The surface covered by the binder comprised several helices, a stretch of strand and an adjoining loop, with aromatic and aliphatic side chains lying among charged ones. It belonged to a zonular occludens toxin domain-containing protein from the Vibrio harveyi group, and the sequence used may represent one domain.

Target sequence: MIYAISGRPGGGKTYEAVAYHIIPAIKDGRKVITNITLNIDWFVKIFGVEVRELIKIVDGRLTDFGSTSRPFSQIEDYSDEWRNENGQGPLYVVDEAHMSLPSRGLPAPILEWYSIHRHYGVDIILLTQNLRKLHRDIKDMVEVTYRCTKNTAMGSDKSYTKKVQDGCNGEVVNTATRFYKSEFFPFYKSHSQSNKAVVEAQAKDIRPFWKRGIGSRSCFTFRCRLAVQYLGLVVRW

Starting minibinder, 70 residues: QQEEKKKKKMKAFDKMFDALEREQEISEQESSSDETEEEEEERAQQFEQNDQEMEELFAELMKAAEEEDQ

Predicted starting complex, target first:
Amino acid sequence: MIYAISGRPGGGKTYEAVAYHIIPAIKDGRKVITNITLNIDWFVKIFGVEVRELIKIVDGRLTDFGSTSRPFSQIEDYSDEWRNENGQGPLYVVDEAHMSLPSRGLPAPILEWYSIHRHYGVDIILLTQNLRKLHRDIKDMVEVTYRCTKNTAMGSDKSYTKKVQDGCNGEVVNTATRFYKSEFFPFYKSHSQSNKAVVEAQAKDIRPFWKRGIGSRSCFTFRCRLAVQYLGLVVRW
Amino acid sequence: QQEEKKKKKMKAFDKMFDALEREQEISEQESSSDETEEEEEERAQQFEQNDQEMEELFAELMKAAEEEDQ
């Protein structure tokens, strides 16, 4: 099955992918292949050393001119023989998919691989802020899109809205509010440069939420959790 | 002994994802405009209790993981 997760940077796309797709897949013993910057040592701490066999990070490849190709832009990036007991293949999570699967210049072997992904028994999640730049035939293969939108100033700044949409352009069939759980932040690193202070907070003190919200009905999300840190320390306060 | 510790960690994870599912069900109820202030307060309390349970389950998971490393 091919899914898309769309939305602006900081709108919850990466969190949605990690918390609700990657971590559950790993928990169920499914191999994950991704270019998201996962904190492998944190996965090992939680799931044990065997989790290293279930995570494959796809980095750029060095070209003949010393530059790095984009992850998932070469057919070799998709090759993996891992299967579970039921013959299910890996979960592929492609961040910035519009860069790897552009509307022009997409190699035919990659397009074919996507068109027959069910034959390989794989599932694919495409993260992008710009669905319009994705190759048209890839968009036509997307069965479900999760549109993640950061909640505005009148809402909670600790939540995002997920809209479930049929295909890339179909009707919204479901809408849900998801709240960020700081317990999931250590599993990955955000690529946004504007998030440097947030990334440092995630790495150092794992604070549950910022309390700078504008007045809203989300009073249950403003409850203080600052005395509890979960990075291997139990605060006895 | 190692297998029992792994089972405890997986149980904590299962309960964490059950709590996430309950959170989504609670948040889906808030779209009603017919909700009274009392009903909104009850939903907020349920959400807070669920969120606190999530923290406690994750703390249990972290403690079990640290014990395994020693």

Every structure and binding effect described here was computed, and none was measured. The starting design, which had no reliable pose on the target, was the initial baseline. Each variant was built from, and compared with, the baseline of the moment.

F17I/M54L, one mutation in each binder helix, was predicted to be harmful. Both positions stayed hydrophobic but changed shape. Neither design could be placed with confidence, so contacts could not explain the result.

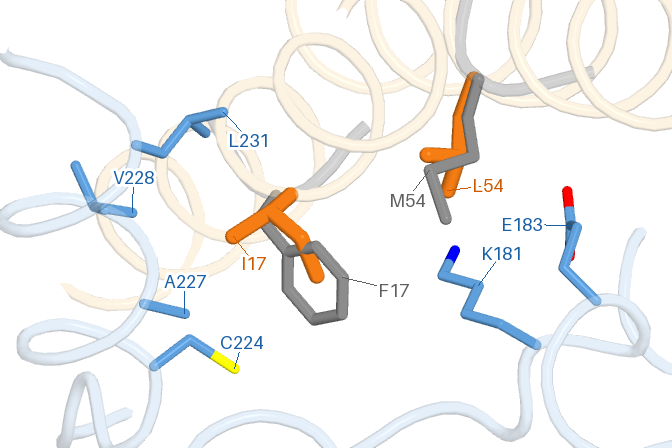
F17I/M54L near target Lys181, Glu183 and Leu231, with the old binder laid onto the new pose; old side chains are gray, new ones orange and target residues blue. Dashes in these pictures mark polar contacts in a single prediction; the discussion ignores those that don't recur across predictions.

The prediction for F17R/M62E was also harmful. A hydrophobic residue in each helix became charged, possibly removing useful nonpolar surface, but the binder's position remained uncertain.

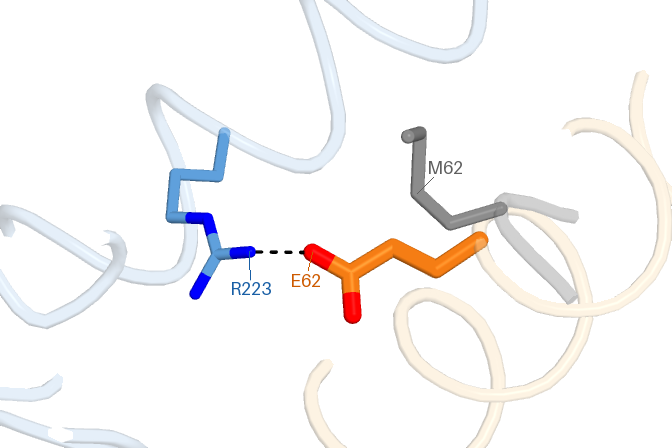
M62E and target Arg223, with the old binder laid onto the new pose.

E23S/E55K was predicted to be harmless, with no real gain. Removing an acid from helix 1 and reversing a charge on helix 2 yielded no dependable pose, and the starting design was kept.

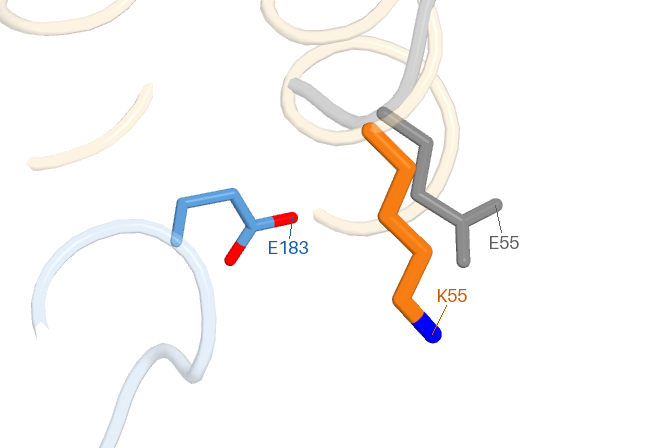
E55K and target Glu183, with the old binder laid onto the new pose.

K6R/Q24D, both in helix 1, was predicted to be helpful and became the baseline. The binder now had a defined pose, in which Asp24 formed a salt bridge with Arg178 on the target strand, while binder Arg6 made no consistent contact. The new charge pair, unavailable to glutamine, was the likelier cause, although the mutations were not separated.

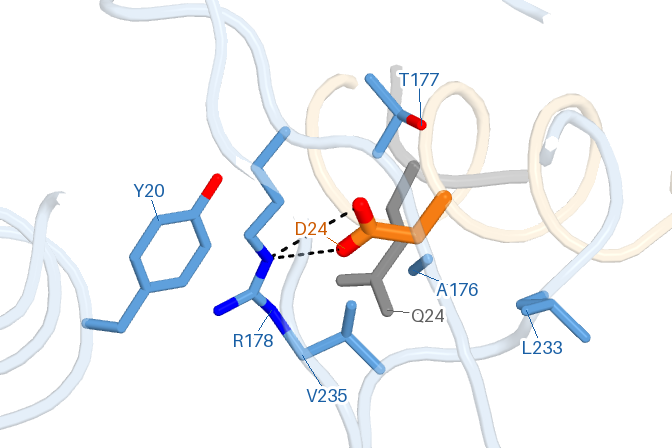
Q24D with target Tyr20, Ala176, Thr177 and Arg178.

K9I/E28K, again in helix 1, was predicted to be very helpful and was carried forward. Binder Lys9 had hydrogen-bonded to the backbone of target Ile46, whereas Ile9 packed against that residue. Binder Glu28 had hydrogen-bonded to target Asn174, whereas Lys28 only grazed Asn174 and Thr175. The pose shifted, bringing binder Ser27 against target Thr177 and binder Glu66 against target Lys45. The benefit may have come from this reseating and could not be assigned to either mutation.

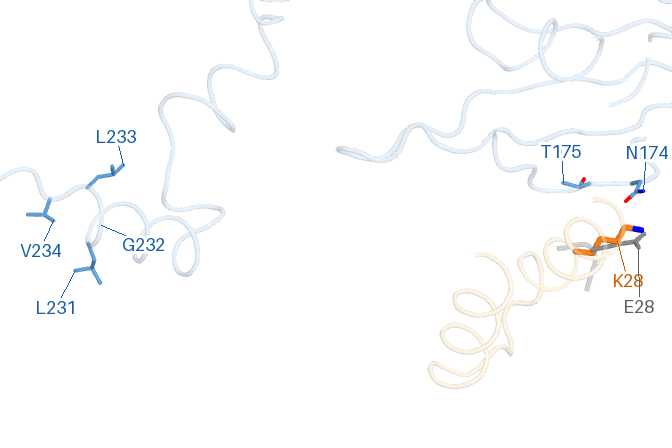
E28K with target Asn174, Thr175 and Leu233.

For I9K/N50I, the predicted effect was neutral, and the baseline stood. Binder Lys9 regained its hydrogen bond to the backbone of target Ile46, and Ile50 in helix 2 brushed target Lys181 as Asn50 had. Binder Glu66 lost its packing and salt bridge with target Lys45. Neither that contact nor isoleucine at position 9 therefore appeared essential.

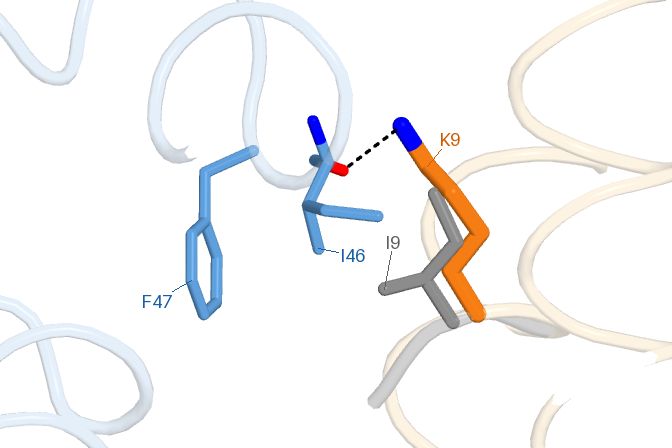
I9K with target Ile46 and Phe47.

N50L/M54Q, in helix 2, was predicted to be harmful. Binder Met54 had lain against target Lys181 and Phe184. Gln54 still met Lys181 and added a hydrogen bond to it but left Phe184, while binder Leu50 made no lasting contact. The binder moved, and its Met10 came off target Phe47. The polar bond was perhaps poor compensation for lost packing against aromatic rings.

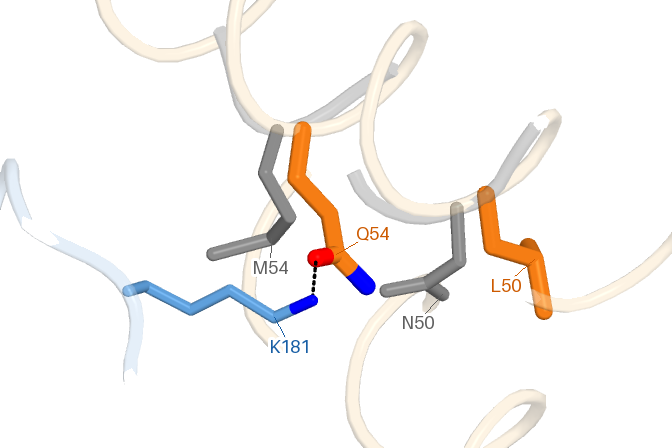
N50L/M54Q and target Lys181, with the old binder laid onto the new pose.

A strongly harmful effect was predicted for L20E/M62F. In helix 1, Leu20 had nestled among target Tyr20, Lys181 and Phe184, and in helix 2, Met62 had covered target Trp42, Lys45 and Ile46. The variant had no trustworthy pose. A carboxylate between aromatic rings, a rigid ring in place of flexible methionine, or both could have been responsible.

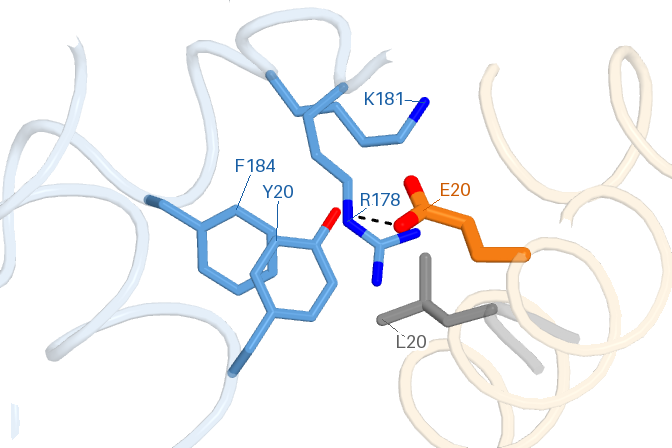
L20E with target Tyr20, Arg178, Lys181 and Phe184.

D24L/D51E was predicted to be harmful. Binder Leu24 rested against target Ala176 and Arg178 but could not form the salt bridge, while Glu51 in helix 2 preserved the one from Asp51 to target Lys181. The pose changed, and binder Met62 left target Lys45. The missing charge at position 24 was a plausible cause, though the longer acid at 51 may have contributed.

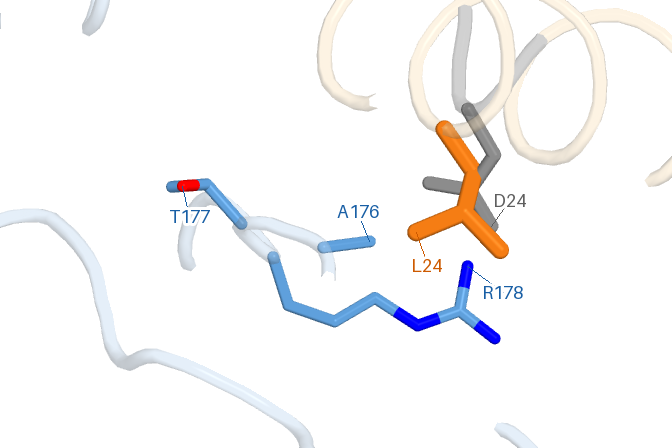
D24L with target Ala176, Thr177 and Arg178, the old binder laid onto the new pose.

D24N/N50D came out as very harmful in the prediction, and the binder could no longer be placed reliably. Asparagine kept the approximate shape of Asp24 without the charge that paired with target Arg178, again suggesting that the charge mattered. An acid at binder position 50, formerly at the fringe of target Lys181, did not compensate and may have added to the damage.

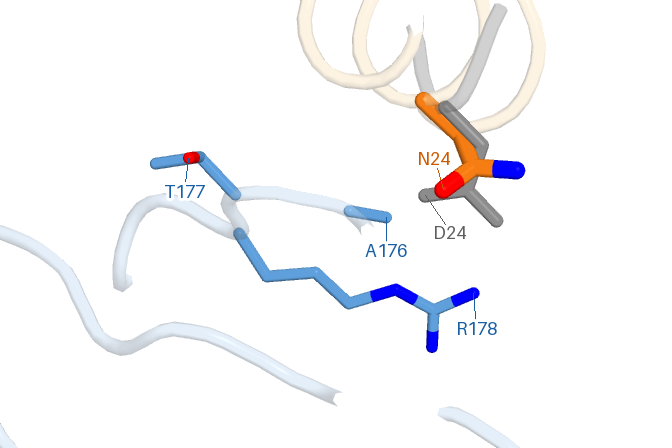
D24N with target Ala176, Thr177 and Arg178.

F17Y/F58L was predicted to be highly harmful. Binder Tyr17 kept the packing of Phe17 against target Ile23, Pro24 and Phe184 and added a hydrogen bond to the backbone of target Ala19. In helix 2, Phe58 had contacted target Ile46 and Glu183, but the smaller Leu58 reached only Glu183. As the pose shifted, binder Phe13, Ser27 and Leu61 lost their packing with target Ile23, Thr177 and Ile46, respectively. These changes cast more suspicion on F58L.

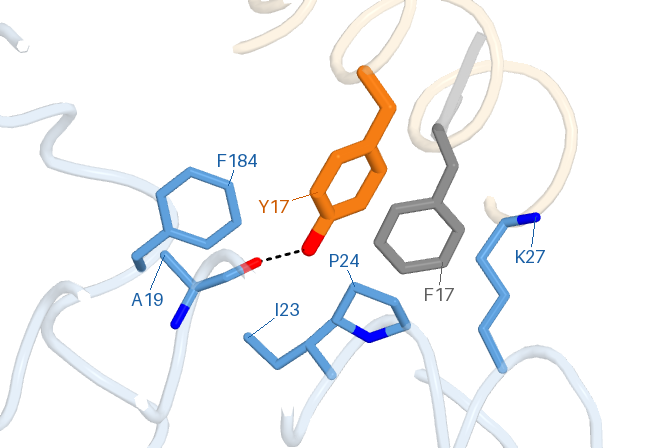
F17Y with target Ala19, Ile23, Pro24 and Phe184.

F13V/E55S, too, was predicted to be very harmful. Phe13 in helix 1 had spanned target Ile23, Lys27, Ile46 and Phe47, whereas Glu55 in helix 2 had only skimmed target Glu183. No credible pose remained, most likely because valine was too small to fill the space left by the ring.

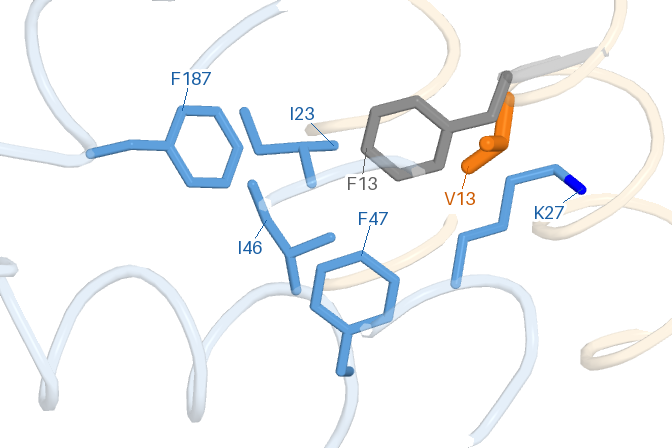
F13V with target Ile23, Lys27, Ile46 and Phe47, the variant laid onto the earlier pose.

With M16L/F58Y, the predicted effect was harmful. Met16 in helix 1 had packed against target Phe184, which branched Leu16 scarcely reached. Binder Tyr58 retained target Glu183 but lost Ile46. The binder also shifted, losing the packing of its Ser27 with target Thr177 and of its Met62 with target Lys45 and Ile46. The added hydroxyl may have fitted poorly, but either mutation could have been at fault.

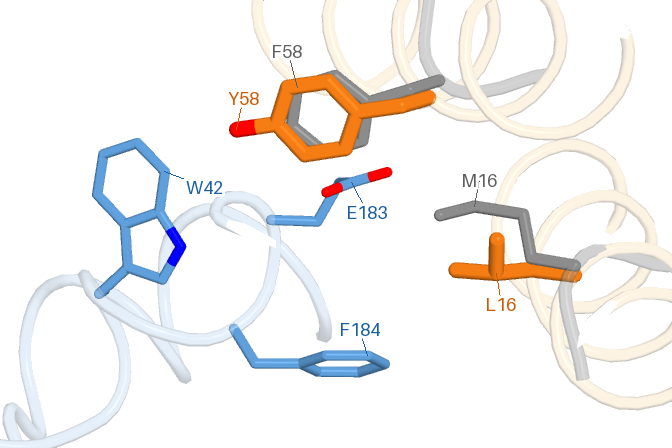
M16L/F58Y with target Trp42, Glu183 and Phe184, the old binder laid onto the new pose.

E30H/A65Q was predicted to be severely harmful. Both binder positions had made only marginal contact, Glu30 in helix 1 with target Thr177 and Ala65 in helix 2 with target Lys45 and Ile46. His30 found no stable partner, while Gln65 pressed against Lys45. In the altered pose, binder Ser27 lost its hydrogen bond and packing with target Thr177, and binder Leu61 left target Ile46. The bulkier glutamine may have displaced the binder.

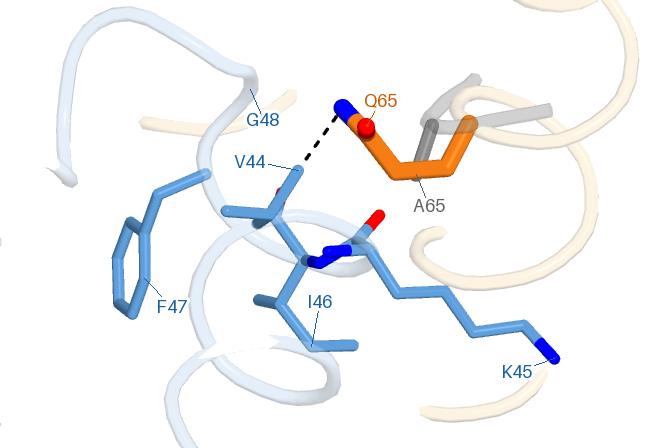
A65Q with target Lys45 and Ile46, the old binder laid onto the new pose.

D14E/D24Y, in helix 1, was predicted to be harmful. Binder Asp14 had formed a salt bridge with target Lys27, which Glu14 hardly touched. Binder Tyr24 exchanged the salt bridge to target Arg178 for packing with target Lys162, Ala176 and Arg178 and a hydrogen bond to Asn174. The pose moved, and binder Phe58 gained target Lys181 and Phe184. The added contacts apparently did not make up for the lost charge pairs.

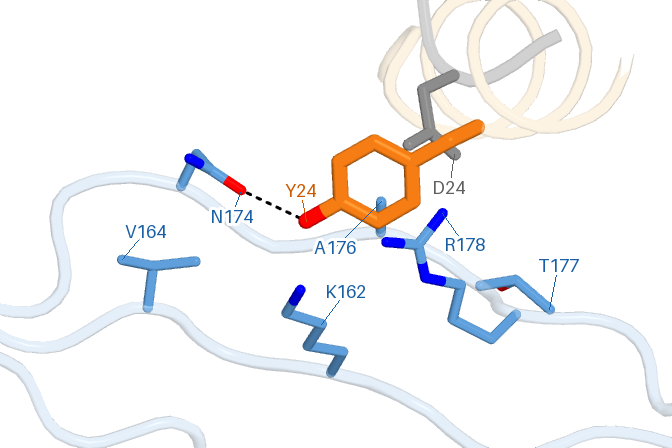
D24Y with target Lys162, Asn174, Ala176 and Arg178, the old binder laid onto the new pose.

F17Y/M62L was predicted to be helpful and became the baseline. Binder Tyr17 kept the ring contacts with target Ile23, Pro24 and Phe184, packed against Ala19 and hydrogen-bonded to its backbone. Binder Leu62 retained target Trp42 but gave up Lys45 and Ile46, while binder Phe58 gained target Phe187. Neither mutation was isolated, but the result suggested that F17Y/F58L had suffered mainly from losing the ring at position 58.

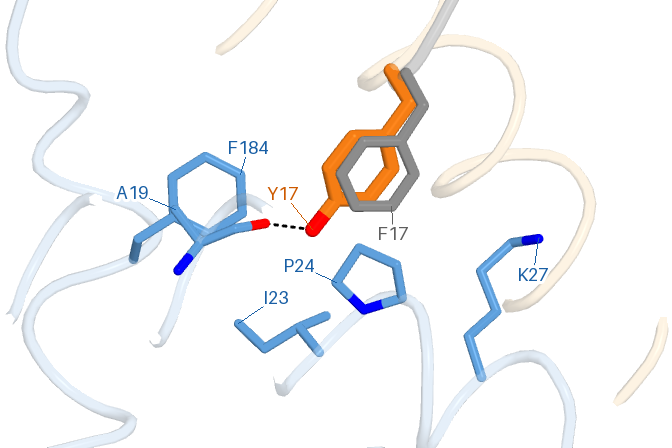
F17Y with target Ala19, Ile23, Pro24, Lys27 and Phe184.

The best design overall carried K6R/K9I/F17Y/Q24D/E28K/M62L. It had a confidently modelled interface and was predicted to be far better than the start.

Final sequence: QQEEKRKKIMKAFDKMYDALEREDEISKQESSSDETEEEEEERAQQFEQNDQEMEELFAELLKAAEEEDQ

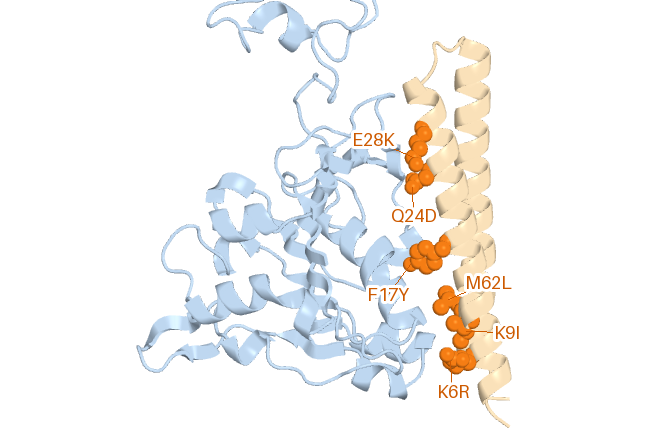
The final complex, with the target pale blue, the binder pale orange and side chains that differ from the start as orange spheres.

The predictions favored a hydrophobic binder face against the target's helices. On helix 1, this meant a large ring at position 13 for target Ile23, Ile46 and Phe47, and an aromatic at 17, where tyrosine could also bond to the target backbone. Binder Met16, Leu20 and Met54 gathered around target Phe184. On helix 2, phenylalanine was preferred at 58, with aliphatic side chains at 61 and 62 for target Ile46 and Trp42, and a small residue at 65.

Around this core, the predictions favored aspartates at binder positions 14, 24 and 51, paired with target Lys27, Arg178 and Lys181, respectively, and Ser27 bonded to the backbone of target Thr177. They disfavored variants that removed the charge at 24, shrank the ring at 13, replaced Phe58, made 20 or 54 polar, or added bulk at 62 or 65. Because mutations always came in pairs, each of these single-position preferences remained an inference.